# Tuning a minibinder against a spore coat protein U domain

The starting design was a 74-residue minibinder that laid its first helix against the target, a spore coat protein U domain-containing protein from Gammaproteobacteria. All structures and binding effects described here were computed, not measured.

Target sequence: MVFSCEVGAKNISVCLTSTGSVKYLFGTRDNIERQLSSPIFSSAACSGGGVSRVRFKTGNTSYVVYDVMCNSYRINDTLWSKSESAGVMVLNGDKVQVKTVCTDFDDSLFGINTALLPSTIEKEDFDHELP

Starting binder sequence: GPSYVPWDASKAIFVLRLLRKFAKNPNSRTIRVRLSQVLHRFGSPEEFKAHVEYYLHREYPDLYGKVSVEFLPD

Here is the predicted structure of the unmutated complex.
């Protein structure tokens, strides 16, 4: 499992198959509503952390799985408040239509496991205009 | 201060999440992590420890020099 989280009553997953394919899955145990392939990876630094993204395209629509850990507010001389989230953005072209956040994030989620991604994965430049 | 580590978003996020969870429990003095995760993500225990020291110094300086790492078997 490269990534898995709950979004309300449904799940987002990014899986590595036995044949080496990387797939995006959305739905429930009994009903997979969406399945996509052809991942595109990007990442960037931010204050006190980073951002990883795996994009899956179908036509003009993108499903971008994201994983964020960045500083937000300085608490005191030695400590920052961290802003963490993970989930999926749905884009039409370059325009964000929906941004969904994992609801089980704080339990034991370590985010996108990029070590499981094939070394041959397609990469793109990080789009700093996306949230 | 600690040695510089090469930038990698996944490594940074992994270490910073561990440190954030660790820092929430003020009585914790030992980071426990599976050796297989460390080897797979960082290549060596030494490289993982370098990232831990780097991010402790930058983001949790009150803990810097006060934390140990224990590698759990699979």
């Amino acid at each position: 499992m490269v990534f898995s989280c709950e979004v309300g009553a449904k799940n987002i997953s990014v899986c590595l198959t036995s044949t080496g394919s990387v797939k995006y899955l959305f739905g429930t145990r009994d009903n997979i509503e969406r399945q996509l392939s052809s991942p595109i990876f990007s990442s960037a630094a931010c204050s006190g952390g980073g951002v990883s993204r795996v994009r899956f395209k179908t036509g003009n629509t993108s499903y971008v799985v994201y994983d964020v850990m960045c500083n937000s507010y300085r608490i005191n001389d030695t400590l920052w408040s961290k802003s963490e989230s993970a989930g999926v953005m749905v884009l039409n072209g370059d325009k964000v239509q929906v941004k969904t956040v994992c609801t089980d994030f704080d339990d034991s989620l370590f985010g996108i496991n990029t070590a499981l991604l094939p070394s041959t994965i397609e990469k793109e430049d990080f789009d700093h205009e996306l949230p | 201060g600690p040695s510089y580590v090469p930038w990698d978003a996944s490594k940074a996020i992994f270490v910073l999440r561990l440190l954030r969870k660790f820092a929430k429990n003020p009585n914790s003095r030992t980071i426990r992590v599976r050796l297989s995760q460390v080897l797979h993500r960082f290549g060596s225990p030494e490289e993982f420890k370098a990232h831990v020291e780097y991010y402790l110094h930058r983001e949790y300086p009150d803990l810097y020099g006060k934390v140990s790492v224990e590698f759990l078997p699979d």

Along helix 1, binder I13 and L16 rested on target M69, while binder S10 hydrogen-bonded to target T114. Binder R17 formed salt bridges with target D67 and E84, and binder R20 shared that glutamate. From helix 2, binder R41 leaned on target N113, and from helix 3, binder E59 paired with target K82. Loops completed the interface, placing binder W7 against target A44 and A45, and binder Y60 to D62 beside target T78 and L79.

Each trial edited the baseline, meaning the best binder so far, and was compared with it.

## 1. E to L at position 59

With E changed to L at position 59, the target was predicted to find the binder a looser partner. In helix 3, the glutamate had formed a salt bridge with target K82, hydrogen-bonded to target N71 and touched target G48. Leucine can make neither polar interaction, a plausible cause, although the variant could not be placed reliably on the target. The baseline kept E59.

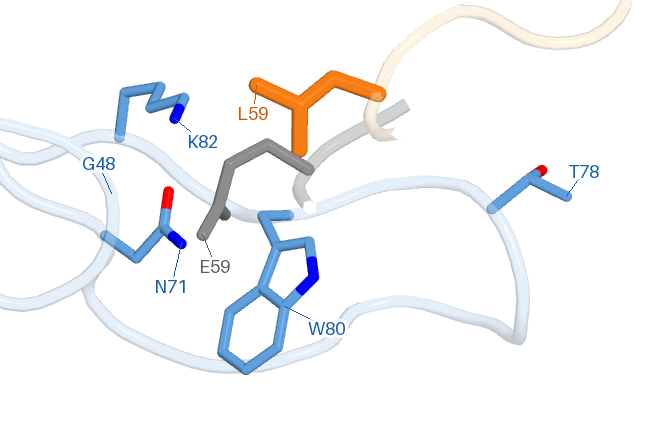
E to L at position 59, with the old side chain gray, the new one orange, and target residues including G48, N71 and K82 blue. In every panel, a dashed line is a polar contact in that particular model; the text follows the consensus of the predictions, so the two can differ.

## 2. E to F at position 59

There was reason to expect that E to F at position 59 would make binding weaker. Again, no dependable bound arrangement emerged. Phenylalanine offers more surface than leucine but is equally unable to pair with target K82, so the two results suggested that hydrophobic bulk was a poor substitute for the carboxylate. The edit was dropped.

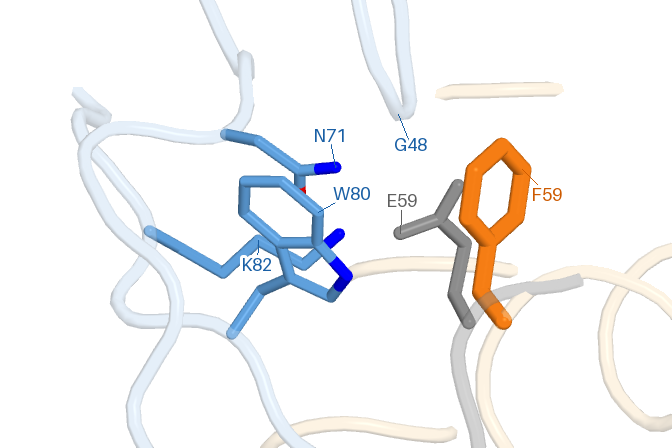
E to F at position 59, beside target G48, N71, W80 and K82.

## 3. L to Y at position 16

In the variant with L to Y at position 16, the binder's modelled hold on the target was weaker. This helix 1 leucine had sat against target M69, a natural pairing of nonpolar side chains. Tyrosine's larger, rigid ring and polar tip may have fitted that spot badly, but the complex was too uncertain to show it. Binder L16 stayed.

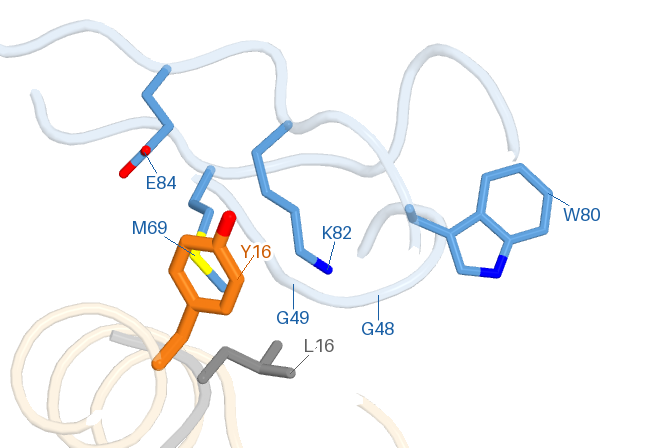
L to Y at position 16, near target M69, W80 and K82.

## 4. K to M at position 21

In terms of predicted binding, K to M at position 21 made the binder inferior to the baseline. The lysine, in helix 1, had only grazed target S108 and L109, and the variant's placement was unreliable. The edit removed a positive charge, but the contacts did not explain the loss. It was not kept.

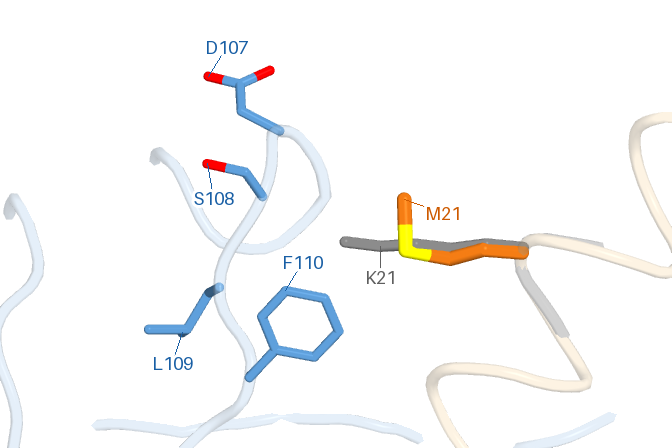
K to M at position 21, overlaid on the baseline's pose near target D107, S108 and L109.

## 5. R to K at position 20

Under R to K at position 20, the computed affinity moved sharply upward. The helix 1 arginine had lain against target M69, K82 and E84, forming a salt bridge with the last. Lysine gave up the methionine contact, retained the rest and added a hydrogen bond to the backbone of target K82. Binder E59 also settled against that target residue.

Both side chains are positive, so the difference probably lay in geometry: the shorter lysine seemed better sized to reach the carboxylate and the backbone together. K20 entered the baseline.

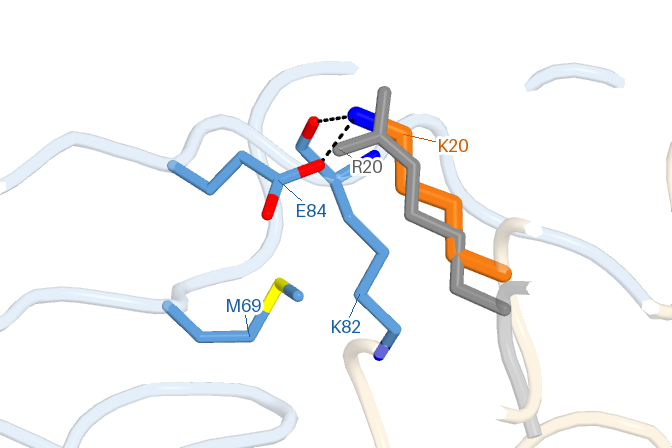
R to K at position 20, with target M69, K82 and E84.

## 6. R to S at position 41

With R changed to S at position 41, the target was expected to find the binder a much looser partner. Arginine had reached from helix 2 to rest on target N113, whereas serine scarcely brushed target N113 and A115. Lost reach was a likely cause, and a new hydrogen bond from binder S10 to the backbone of target I112 did not compensate. The baseline retained R41.

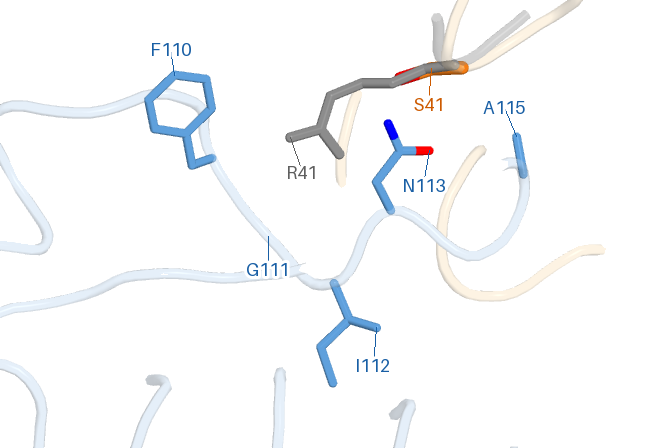
R to S at position 41, near target G111, N113 and A115.

## 7. R to K at position 41

The prediction for R to K at position 41 was far weaker binding. Lysine traded the packing on target N113 for a hydrogen bond to the backbone of target I112. Binder S10 switched its hydrogen bond from target T114 to that same backbone, binder R17 gained one to the backbone of target S85, and binder K20 stopped packing against target E84.

Since serine and lysine both fared badly, this site apparently favored arginine's length and flat guanidinium group, with charge alone insufficient. The swap that had helped at position 20 was rejected here.

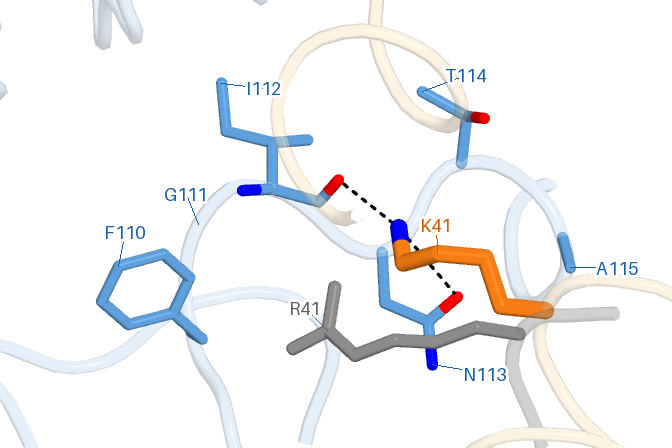
R to K at position 41, alongside target I112, N113 and T114.

## 8. H to S at position 40

In the variant with H to S at position 40, the binder's predicted grip was stronger. The helix 2 histidine had made only glancing contact with target N113 and A115, while serine hydrogen-bonded to target N113. A small hydroxyl may have met that amide more easily than a bulky ring could. S40 joined K20 in the baseline.

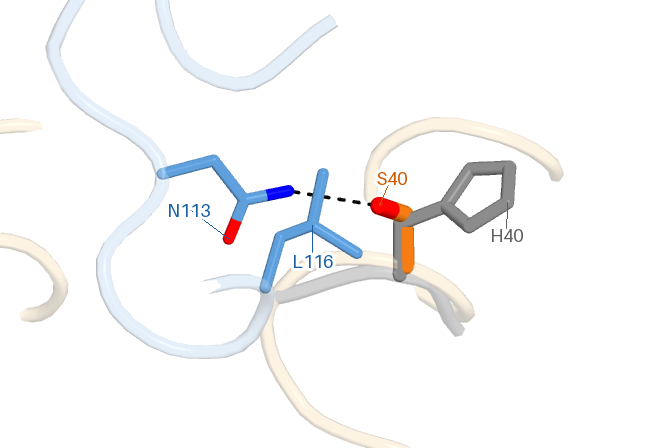
H to S at position 40, with target N113 and L116.

## 9. R to M at position 17

For modelled binding, R to M at position 17 left the binder far inferior to the baseline. From helix 1, arginine had bridged target D67 and E84 and hydrogen-bonded to the backbones of target V68 and F110. Methionine preserved the packing on target M69 and F105 and also lay against target F110, but made none of those polar bonds. Binder E59 lost its packing on target K82 too. Leaving the acidic pair without arginine's charge was the likely cost, and the edit was discarded.

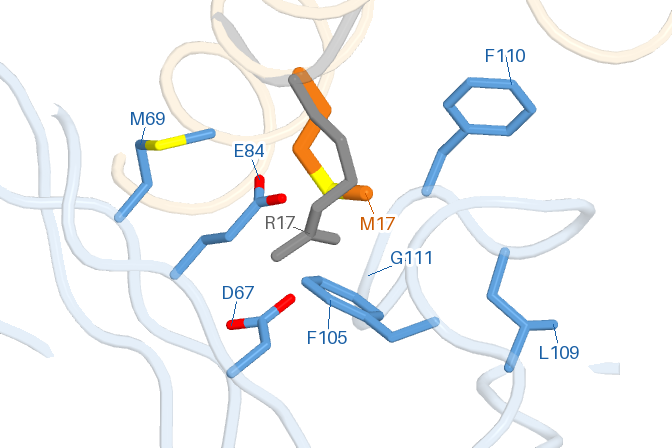
R to M at position 17, among target D67, M69, E84, F105 and F110.

## 10. Edits at positions 10, 17, 20 and 59

Under S to W at position 10, R to V at position 17, K to Q at position 20 and E to W at position 59, predicted affinity fell steeply. The set removed the hydroxyl that bonded to target T114 and the charges that paired with target D67, E84 and K82. No trustworthy complex resulted, and the loss could not be assigned to any one edit. None was carried forward.

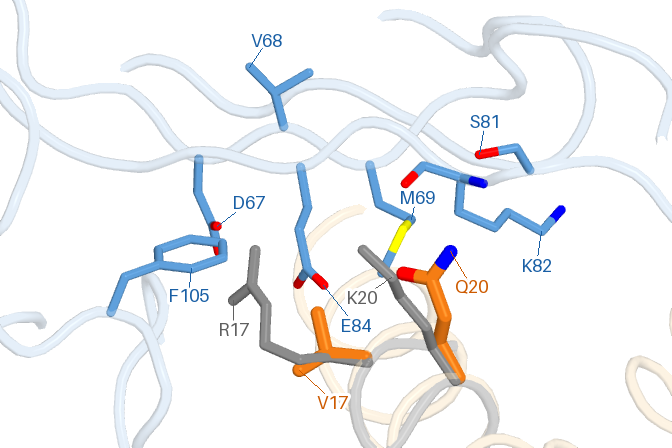
R to V at position 17 and K to Q at position 20, superimposed on the baseline's pose near target D67, K82 and E84.

## 11. R to I at position 17

Given R to I at position 17, the target was predicted to find the binder a far looser partner. Isoleucine touched target M69 and F110 but lost arginine's salt bridges, backbone hydrogen bonds and contact with target F105. Like methionine, it seemed to suit only the nonpolar part of a site that was also acidic. Binder R17 remained.

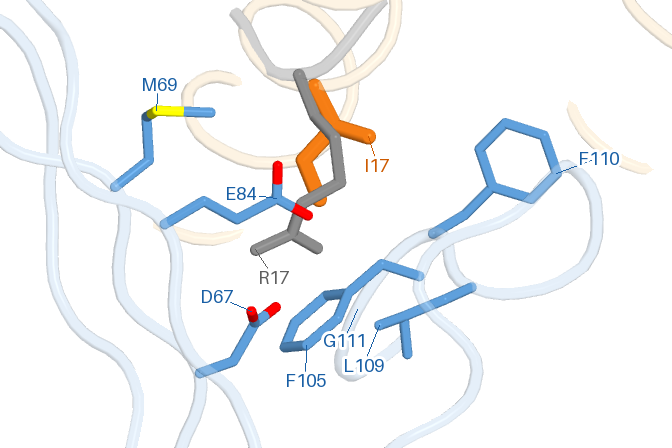
R to I at position 17, near target D67, M69, E84 and F110.

## 12. S to I at position 10

There was reason to expect much weaker binding from S to I at position 10. The helix 1 serine had both nestled against target T114 and hydrogen-bonded to it. Isoleucine removes the hydroxyl and adds branched bulk. Either could have hurt, and the uncertain structure could not separate them. The baseline kept S10.

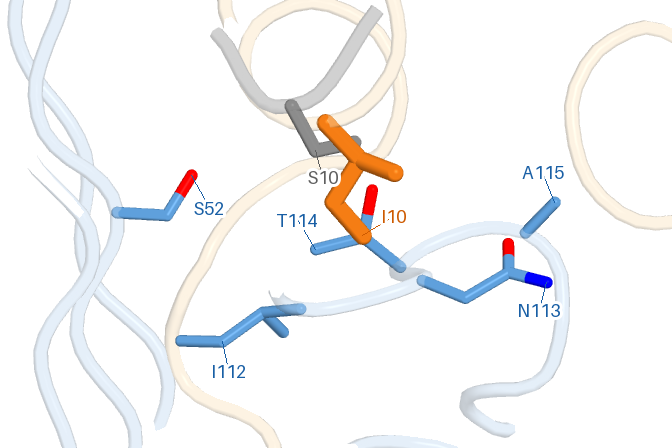
S to I at position 10, overlaid on the baseline's pose beside target S52, I112 and T114.

## 13. Edits at positions 9, 17, 20 and 60

In the variant with A to N at position 9, R to H at position 17, K to Q at position 20 and Y to D at position 60, the computed hold was far weaker. In helix 1, binder N9 hydrogen-bonded to the backbone of target A44, which alanine had only skimmed. Binder H17 hydrogen-bonded to target E84 and D107, and binder Q20 rested on target M69 and K82, but neither position kept a salt bridge. In the loop, binder D60 hardly reached target L79, where tyrosine had covered target L79 and K82.

Other contacts shifted, including the loss of binder S10's hydrogen bond to target T114. The new bonds apparently could not repay the lost charge pairing and packing, though no edit was isolated. All four were dropped.

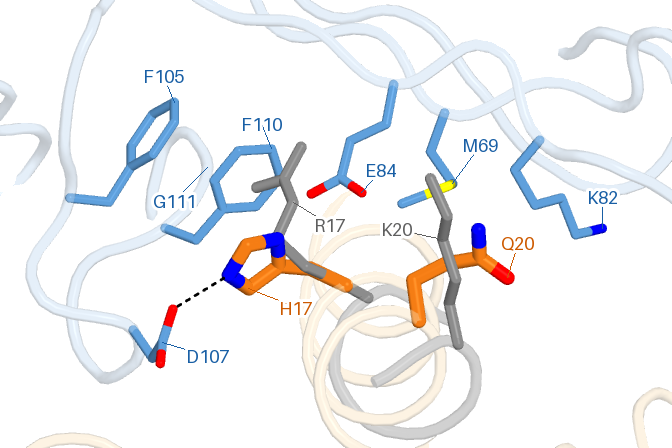
R to H at position 17 and K to Q at position 20, with target M69, K82, E84 and D107.

## 14. R to V at position 17

In terms of expected binding, R to V at position 17 put the binder far below the baseline. Valine is short and uncharged, with no means of bridging target D67 and E84. Its contacts could not be established, but the outcome matched those of methionine and isoleucine, again pointing to arginine's polar network. The baseline was unchanged.

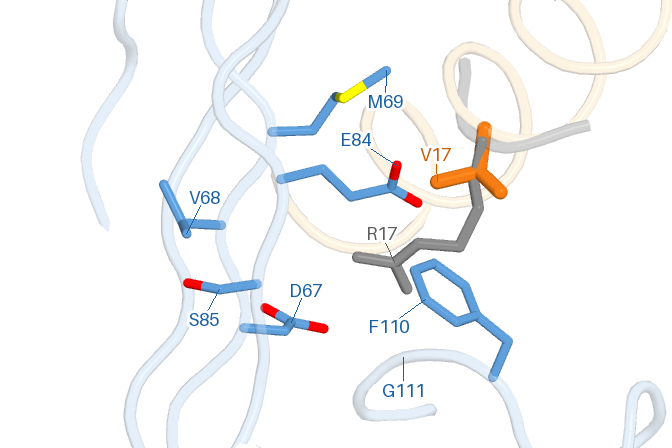
R to V at position 17, near target D67, V68, M69 and E84.

## 15. Edits at positions 9, 17, 20 and 41

Under A to I at position 9, R to V at position 17, K to H at position 20 and R to L at position 41, modelled affinity dropped sharply. The variant had no convincing placement. It lacked the charges facing target D67 and E84, as well as the arginine that touched target N113 and, in this baseline, bonded to the backbone of target G111. Binder V17 had been costly alone, but the other edits' shares were unknown. The set was rejected.

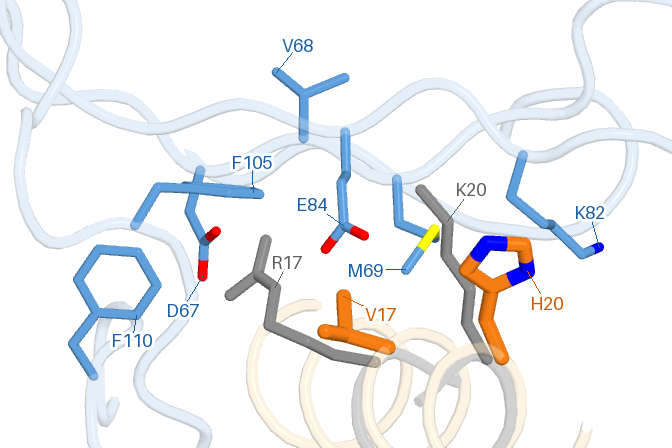
R to V at position 17 and K to H at position 20, superimposed on the baseline's pose by target D67, K82 and E84.

## 16. Edits at positions 4, 7, 8 and 22

With Y to K at position 4, W to F at position 7, D to N at position 8 and F to V at position 22, the target was predicted to find the binder a tighter partner. In the opening loop, binder W7 had covered target A45 and G50, whereas the smaller F7 covered target A44 and A45. Binder position 8 still only brushed target T114. Neither position 4, in the same loop, nor position 22, in helix 1, made lasting contact before or after.

Nearby, binder A9 now rested on target G50, and binder S10 gained hydrogen bonds to target S52 and the backbone of target I112. The start of helix 1 may have seated better, but no single edit could take the credit. All four entered the baseline.

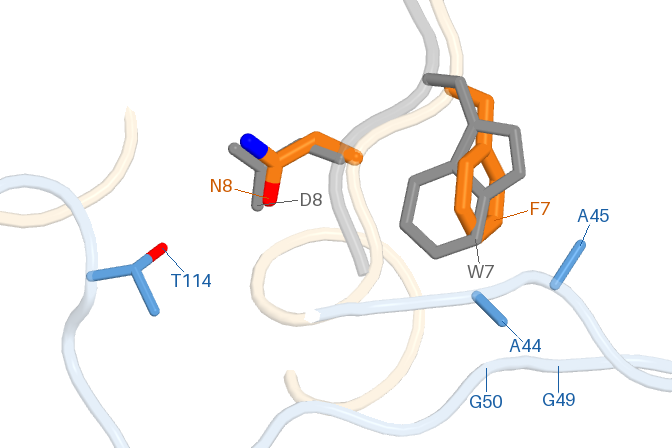
W to F at position 7 and D to N at position 8, with target A44, A45, G50 and T114.

## 17. Edits at positions 9, 10, 17 and 60

Together, A to M at position 9, S to Q at position 10, R to I at position 17 and Y to H at position 60 were expected to make binding far weaker. Longer side chains replaced the small ones beside target G50 and T114, and a smaller ring replaced the tyrosine on target L79 and K82. Crowding was possible, though the bound geometry was unresolved, and binder I17 had already caused a large predicted loss by itself. None was retained.

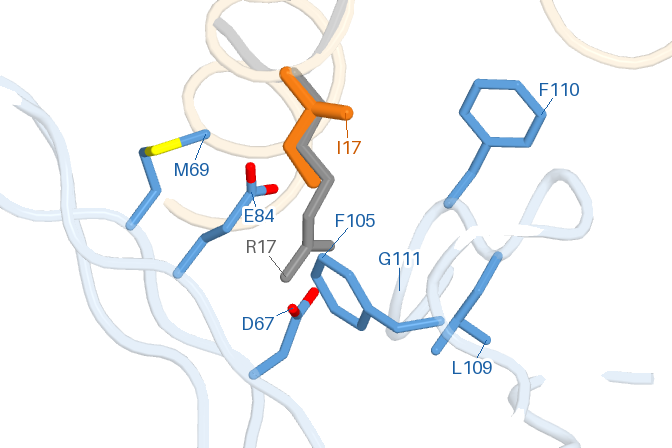
R to I at position 17, overlaid on the baseline's pose among target D67, M69, E84 and F105.

## 18. H to F at position 51

In the variant with H to F at position 51, the predicted hold was essentially unchanged. Neither ring, on helix 3, engaged the target consistently. Binder K20 gained packing on target K82, and binder Q37 on target F110, without a clear benefit. The baseline kept H51.

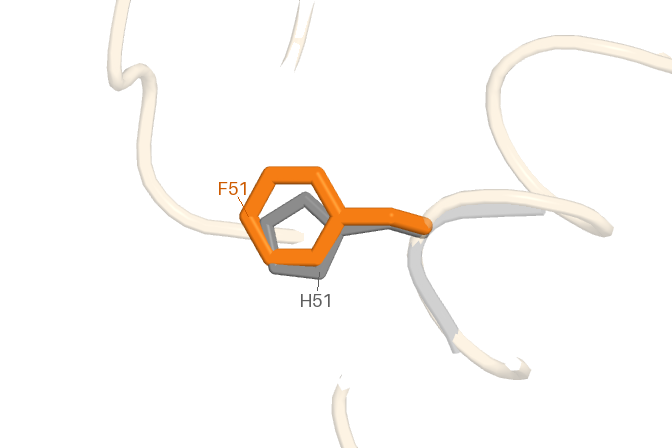
H to F at position 51, with no target residue close enough to draw.

## 19. P to V at position 2

In terms of computed binding, P to V at position 2 left the binder roughly on par with the baseline. This position in the opening loop had no persistent target contact as either residue, which probably explained the indifference. The edit was not adopted.

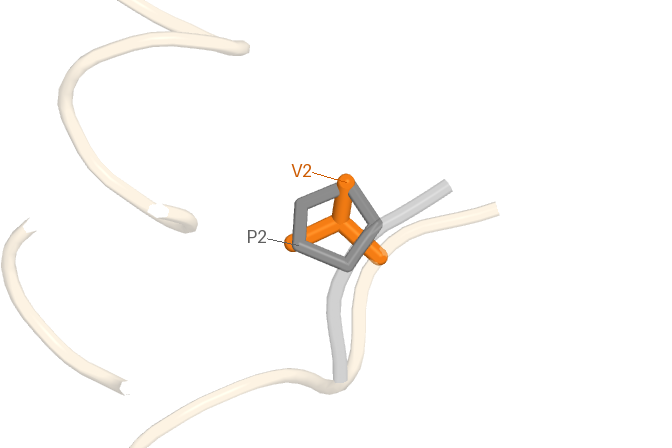
P to V at position 2, too far from the target for any of its residues to appear.

## The resulting design

The best design came from trial 16 and was predicted to bind far better than the start. It carried the new residues K4, F7, N8, K20, V22 and S40.

Final binder sequence: GPSKVPFNASKAIFVLRLLKKVAKNPNSRTIRVRLSQVLSRFGSPEEFKAHVEYYLHREYPDLYGKVSVEFLPD

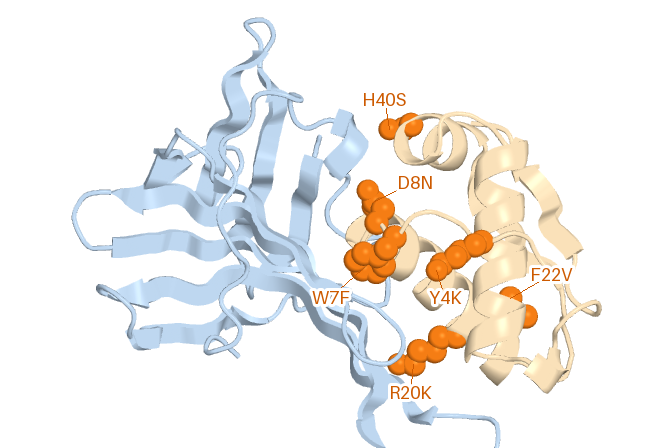
The whole final complex, with the target pale blue, the binder pale orange and the side chains that differ from the start as orange spheres.

## What this target wanted from a binder

The predictions favored a helix that combined nonpolar packing with well-placed positive charges. Binder I13 and L16 covered target M69, binder F14 met target F110, and binder R17 bridged target D67 and E84. At position 20, lysine was preferred to arginine, reaching both target E84 and the backbone of target K82.

Around that core, they favored serine at binder positions 10 and 40 for hydrogen bonds to target T114 and N113, respectively, arginine at 41 along target F110, G111 and N113, and glutamate at 59 opposite target K82. Binder F7 and Y60 supplied aromatic packing from the loops, though neither was tested alone.

The edits to avoid were hydrophobic replacements at binder positions 10, 17 and 59, tyrosine at 16, methionine at 21, and shorter side chains at 41, even one that kept the positive charge.